The target is a DUF3284 domain-containing protein from Bacillota: MVTNEIYIQQTPDVIYAYLEKELCKAFSCQPGQLLGKKITHTQKIYGKSIEMDQEVTERVRGESLAFVSVYGQDSLVVRYQILADEEGWSRVILTESADSTNKFKSLNYKLFSLPVLRNVGKKKLYRKLTALKLSLEKE

The starting design is a 76-residue minibinder: MLEKLISLLKKIIDWILALNNDDPKGTEKNYHEIDSDVSKIRKEFKEDPNPNPEQLIMFKLLASLFEPIVFVFLQN

Here is the predicted structure of the unmutated complex.
């Protein structure tokens, strides 16, 4: 499990609405259809096509959104959580949790808590959160 | 075989360190080299009727460390 967070000068409802809209675009559906919605998504990384099955697993208005990506025996749960701060703005927490049905891979996912791999993961999350912040504070 | 597995471990560690240092040219080249080595070693074990069990376990652990990094850490 890797987590990172960012402060955004927008209310939780504004941030949630933005994230929900982006997720609806990605899953090609309306907000009311989002929970449990499944798609197949392909991403090309290092010239390799990675075909993933994705499902929206959590939708709590104004509070959280989550989905799982499955690639073969491996899964990655991605969760956004939005918390109000003292001034009515927001702290957004992004968490990614990997697992596998393969016993050798499951053992190695414990090694993903090692400082170097943890830092790689935190940098990825920071880039995602920074892009979110820029999109929401751009007007 | 043991020498190949030690070399593979070193390459995987170097790749992980390069990922942490944000060197995108080096990280893609390193990935392809490791992927090629994993494929060759897997073929050698597949063709060996009596493989050393400790080396086979070591290989499975190294491959299981390497293969999911792209999915877990590099997807958008």
């Amino acid at each position: 499990m890797v987590t990172n967070e960012i402060y955004i000068q927008q209310t939780p409802d504004v941030i949630y609405a933005y994230l929900e809209k982006e997720l609806c675009k990605a899953f090609s559906c309306q907000p009311g259809q989002l929970l449990g919605k499944k798609i197949t998504h392909t991403q090309k990384i290092y010239g390799k096509s990675i075909e993933m099955d994705q499902e929206v697993t959590e939708r709590v208005r104004g509070e959280s959104l989550a989905f799982v990506s499955v690639y073969g025996q491996d899964s990655l749960v991605v969760r956004y959580q939005i918390l109000a701060d003292e001034e009515g703005w927001s702290r957004v927490i992004l968490t990614e949790s990997a697992d596998s049905t393969n016993k050798f891979k499951s053992l190695n996912y414990k090694l993903f808590s090692l400082p170097v791999l943890r830092n790689v993961g935190k940098k990825k999350l920071y880039r995602k959160l920074t892009a979110l912040k820029l999109s929401l504070e751009k007007e | 075989m043991l020498e190949k597995l030690i070399s593979l471990l070193k390459k995987i560690i170097d790749w992980i360190l390069a990922l942490n240092n944000d060197d995108p040219k080096g990280t893609e080249k390193n990935y392809h080299e490791i992927d090629s080595d994993v494929s060759k070693i897997r073929k050698e074990f597949k063709e060996d009727p009596n493989p050393n069990p400790e080396q086979l376990i070591m290989f499975k652990l190294l491959a299981s460390l390497f293969e999911p990094i792209v999915f877990v850490f590099l997807q958008n």

The site combines a helical stretch of the target, from F104 to K128, with strand residues such as Q43, I45, Y71 and L76 and the loop residue Y46. The binder's first helix lies against target V116 and V120, its second meets Y46, and its third reaches both the helical stretch and the strands. All structures here are computed, and every change in binding is a model's judgment of a predicted interface, with nothing measured.

What does N20D do in the binder's first helix, where N20 rests on target V116 and V120 and hydrogen-bonds to K123 through the backbone? The mutant ranks about level with the start. The aspartate gains a hydrogen bond to target N119 and a salt bridge to K123, but binder D22 loses its own bridge to that lysine, so the exchange probably evens out.

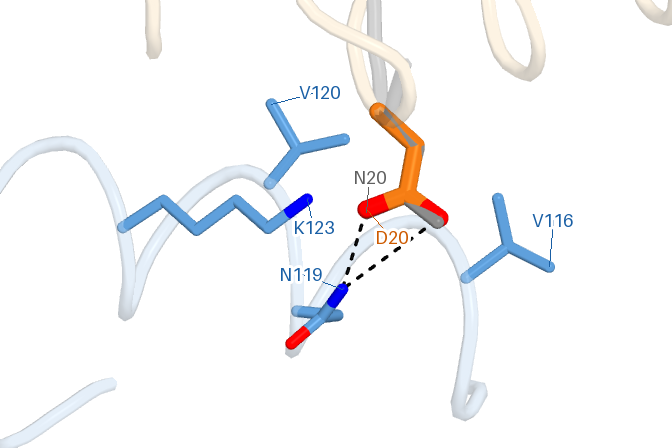
N20D near target V116, N119, V120 and K123, with the old side chain gray, the new one orange and target residues blue. In every panel, a dashed line is a polar contact in that particular model; a bond that most other predictions lack is treated as absent in the text.

How does N76H fare at the binder's tip, where N76 has a backbone hydrogen bond with target Q43? The ranking hardly moves. Histidine keeps that bond and also leans on Q43, which apparently adds little.

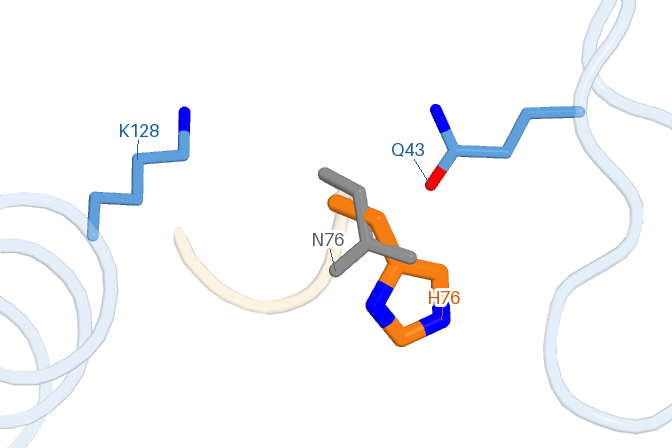
N76H beside target Q43 and K128.

What about N20F, replacing the asparagine that touches target V116, V120 and K123? It ranks lower than the start, still the running best. The ring meets target V116 and N119 and keeps the backbone bond to K123, but leaves V120. Asparagine and aspartate both reach that valine, so a small polar side chain seems the better fit.

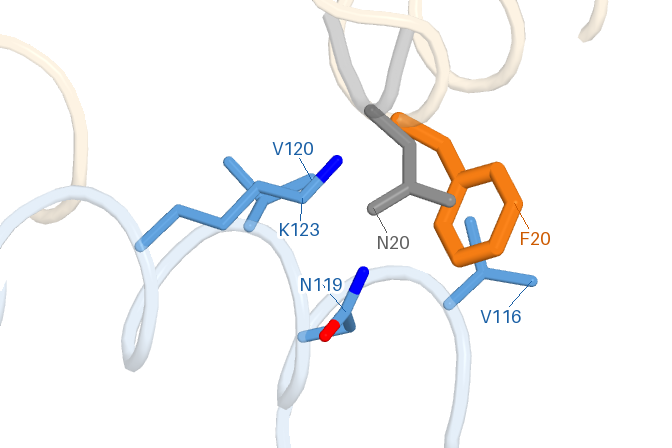
N20F among target V116, N119, V120 and K123.

What comes of P68N in the third helix, where the proline lies against target Y109? This mutant ranks far higher and becomes the running best. Asparagine hydrogen-bonds to the backbone of target K105 and nestles against K105, Y109 and F112. Nearby, binder L65 now touches target N108 and binder E67 touches K105, although binder H32 loosens from target Y46. Proline cannot donate a hydrogen bond and tends to distort helices, so the replacement may both add an anchor and let the helix settle.

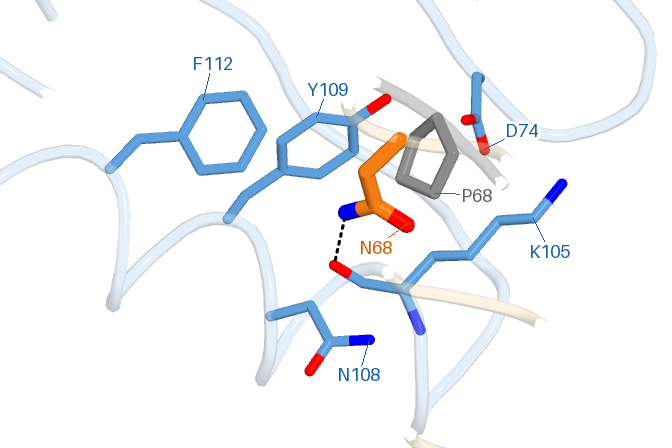
P68N with target K105, N108, Y109 and F112.

Now that P68N is carried forward and binder N76 rests against target Q43, what does N76H do? It ranks about the same as the running best. Histidine makes a backbone hydrogen bond with Q43 while binder L74 loses one, so the bond in effect just moves along the chain.

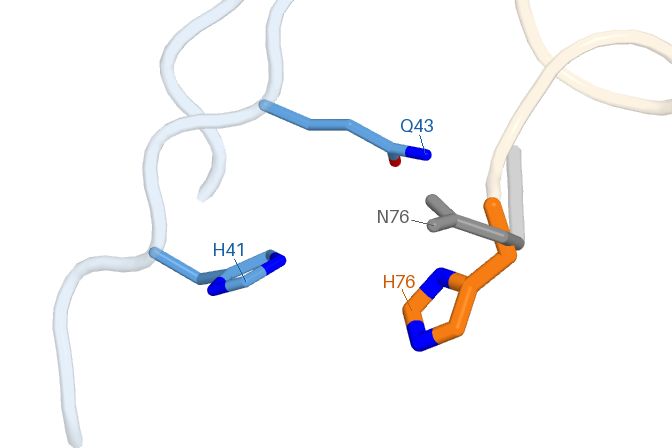
N76H next to target H41 and Q43.

And F71P, at a third-helix ring that spreads over target S69, Y71, D74, S75 and L76? The design ranks far lower. Of those partners, proline retains only Y71 and D74, and further back the binder loses packing on target F104 and K105. The likely cost is twofold: less surface covered and a disturbed helix.

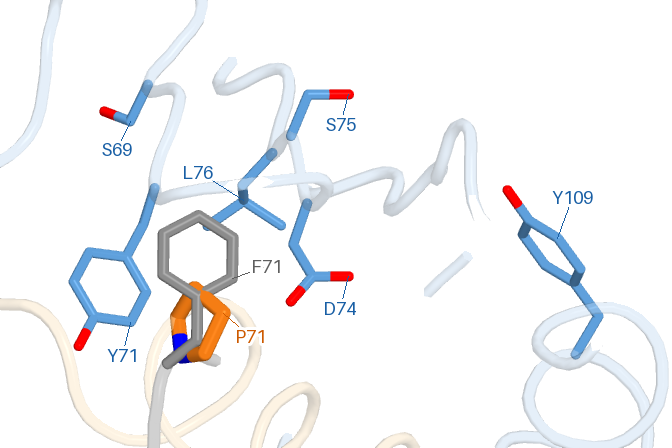
F71P facing target S69, Y71, D74, S75 and L76.

What happens with E67H, where the binder's glutamate lies along target K105 and forms a salt bridge with it? A lower rank follows. Histidine finds no lasting partner, and binder S64 slips off target F104. Losing the negative charge opposite the lysine is the probable cause.

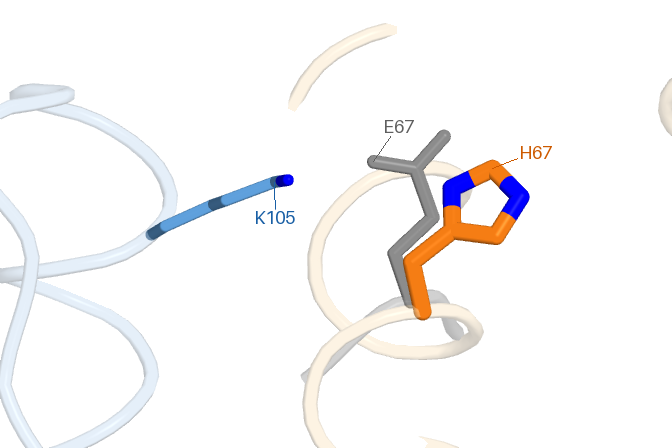
E67H opposite target K105.

How does the second helix take E28R, a charge reversal at a residue resting on target Y46? The rank is essentially unchanged. Arginine lies on the same ring, suggesting that this contact relies on the side chain's carbon stem more than its charge.

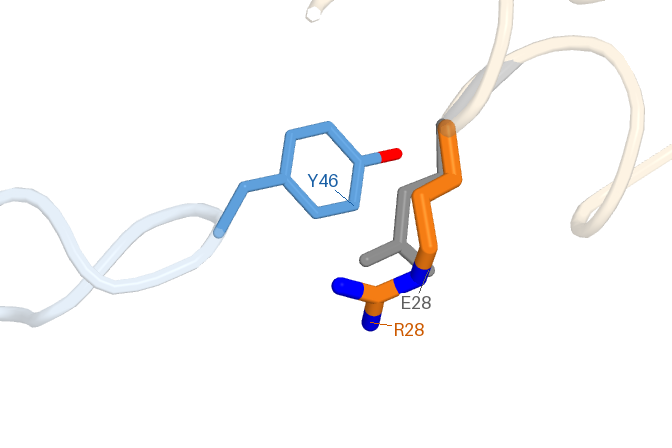
E28R alongside target Y46.

What does F71W do to the binder's contact with target S69, Y71, D74, S75 and L76? It ranks on a par with the running best. Tryptophan keeps them all, reaches target M52 and hydrogen-bonds to the backbone of S75. However, binder Q75 loses M52 and binder I69 loses target F112, which may cancel the gains.

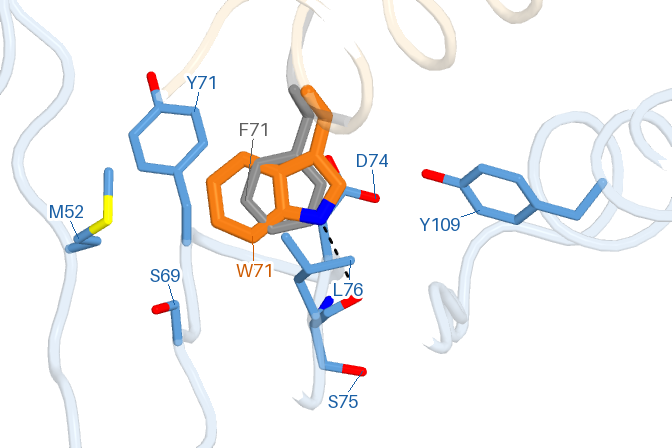
F71W with target M52, S69, Y71, D74, S75 and L76.

What follows from S64Q, where the third-helix serine sits against target F104 and K105? The mutant ranks far lower. Glutamine touches only K105, binder K60 also leaves F104, and binder L61 loses its backbone bond with target N108. The helices seem to approach too closely here for a longer side chain.

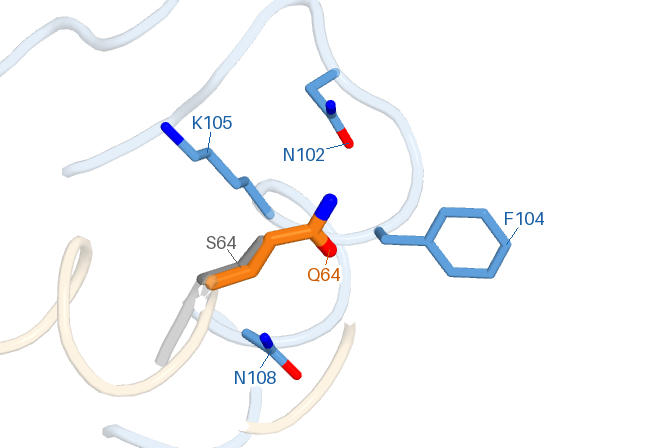
S64Q near target N102, F104, K105 and N108.

What about H32Y, at a second-helix histidine that now only grazes target Y46? There is no real change in rank. Tyrosine settles against Y46 and hydrogen-bonds to its backbone, and the contacts do not explain why this brings no gain.

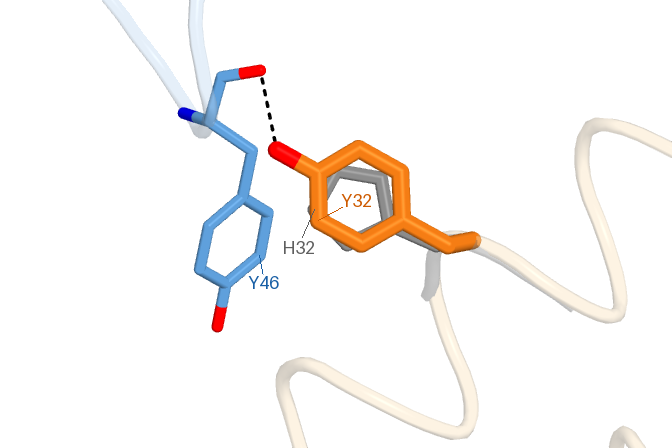
H32Y beside target Y46.

How does Q75V fare, given that binder Q75 touches target M52? It ranks roughly even with the running best. Valine meets target I45, I50 and M52 and takes over the backbone bond with Q43 from binder L74. A nonpolar group suits these neighbors, but this short one may bury too little to matter.

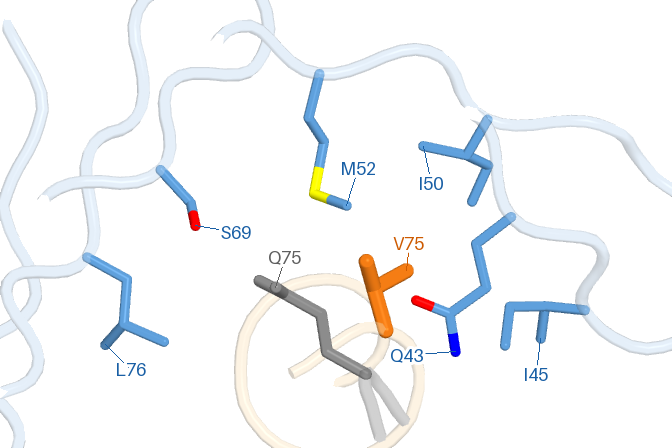
Q75V among target Q43, I45, I50 and M52.

What does D35E do to the salt bridge between the binder's second helix and target K48? The ranking holds steady. The longer glutamate makes no consistent contact, so this bridge probably contributes little.

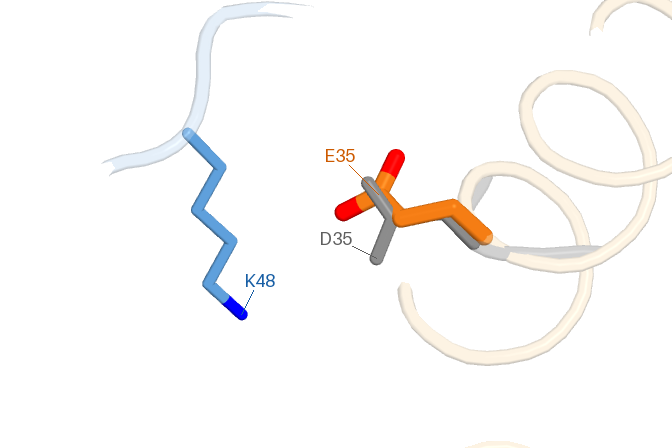
D35E near target K48.

And L17Y, where the first-helix leucine merely brushes target V116? This mutant ranks about the same too. Tyrosine makes fuller contact with V116, but extra packing at this edge of the site seems to count for little.

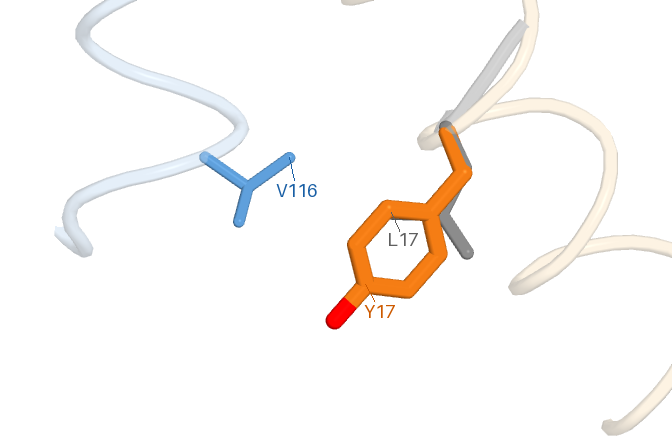
L17Y next to target V116.

What comes of F71S, in place of the ring covering target S69, Y71, D74, S75 and L76? It ranks lower. Serine hydrogen-bonds to target D74 and gives up the other partners, while binder I69 leaves target F112. With tryptophan tolerated and proline costly, the position appears to need a broad aromatic face.

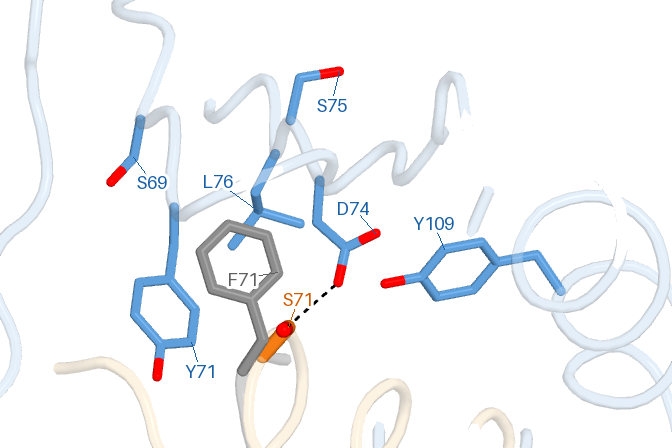
F71S facing target S69, Y71, D74, S75 and L76.

What happens with N68K, replacing the asparagine that bonds to the backbone of target K105 and touches Y109 and F112? The result ranks far lower than the running best. Lysine keeps F112 and forms a salt bridge with target D74, but abandons K105 and Y109. Binder S64, L65 and E67 lose packing as well, suggesting that the long side chain unseats this part of the helix.

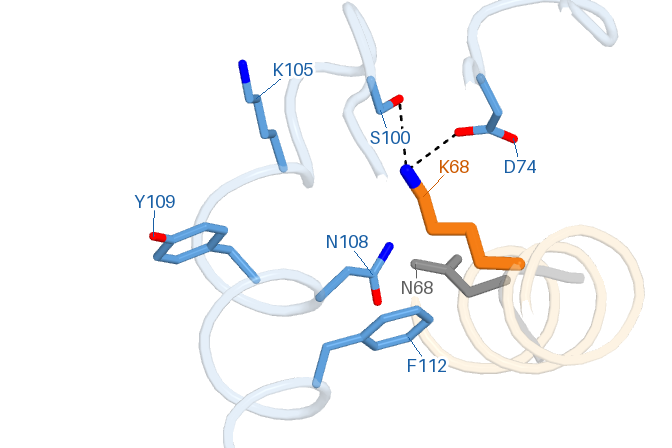
N68K with target D74, K105, N108, Y109 and F112.

How does N68S fare at the same asparagine, set among target K105, Y109 and F112? It ranks lower, by a smaller margin than lysine. Serine keeps Y109 and F112 but hydrogen-bonds to target N108 instead of K105, and binder S64 leaves target F104. Of the residues tried here, only asparagine bonds to the K105 backbone, which may explain its advantage.

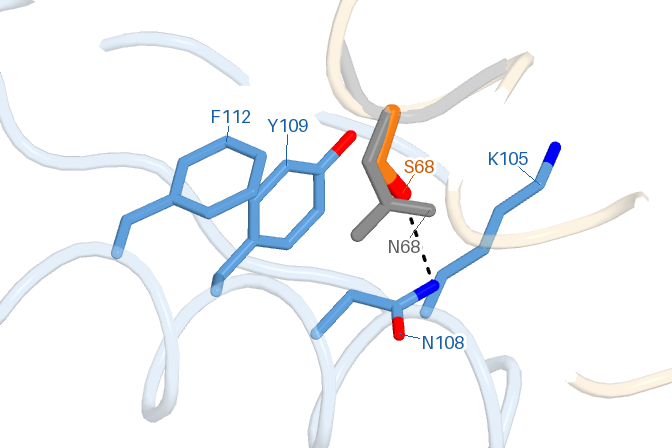
N68S with target K105, N108, Y109 and F112.

What does Q75L do at the binder glutamine that rests on target M52? It ranks higher and becomes the running best, with P68N retained. Leucine contacts target Q43, I45, I50, M52 and Y71. Binder F71 now reaches M52 too, and binder Y31 and H32 engage target K48 and Y46, though binder L74 loses its backbone bond with Q43. Leucine is longer than valine and more comfortable in a helix, so it probably fills this largely nonpolar patch better.

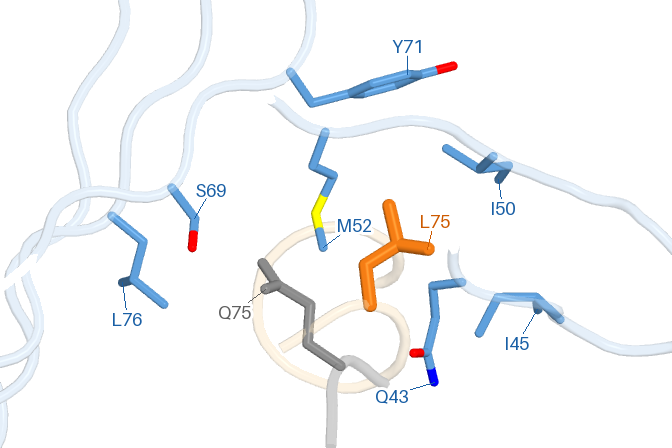
Q75L among target Q43, I45, I50, M52 and Y71.

What about E67K, reversing the charge of the binder glutamate paired with target K105? The mutant ranks lower than the running best. Lysine still lies along K105, but like charges replace the salt bridge, and binder L75 and N76 lose contact with target Q43 and M52, respectively. Together with the histidine result, this points to a preference for negative charge.

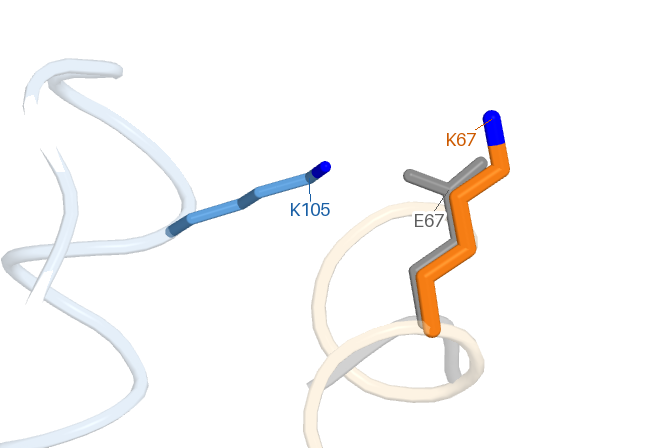
E67K opposite target K105.

The best design overall is P68N/Q75L, which ranks far higher than the start: MLEKLISLLKKIIDWILALNNDDPKGTEKNYHEIDSDVSKIRKEFKEDPNPNPEQLIMFKLLASLFENIVFVFLLN

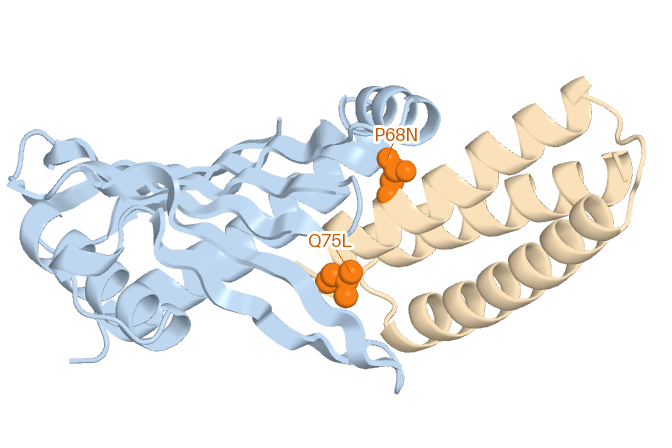
The whole final complex, with the target pale blue, the binder pale orange and the side chains changed by P68N/Q75L as orange spheres.

What, then, does this target want from a binder? The predictions favor an interface carried by the third helix. Along the target's helical stretch, they favor a small residue such as serine at binder position 64 against F104, glutamate at 67 opposite K105, and asparagine at 68, bonding to the K105 backbone beside Y109 and F112. On the strand side, they favor phenylalanine or tryptophan at binder position 71 and leucine at 75, against target I45, I50 and M52. Binder V72 and F73 also pack on target F112, though neither is varied here.

In the first helix, position 20 does best with a small polar residue. The replacements tried at binder positions 17, 28, 32, 35 and 76 leave predicted binding about the same, even when they add contacts. The choices to avoid are proline at 68 or 71, serine at either, a long side chain at 64 or 68, phenylalanine at 20, and loss of the negative charge at 67.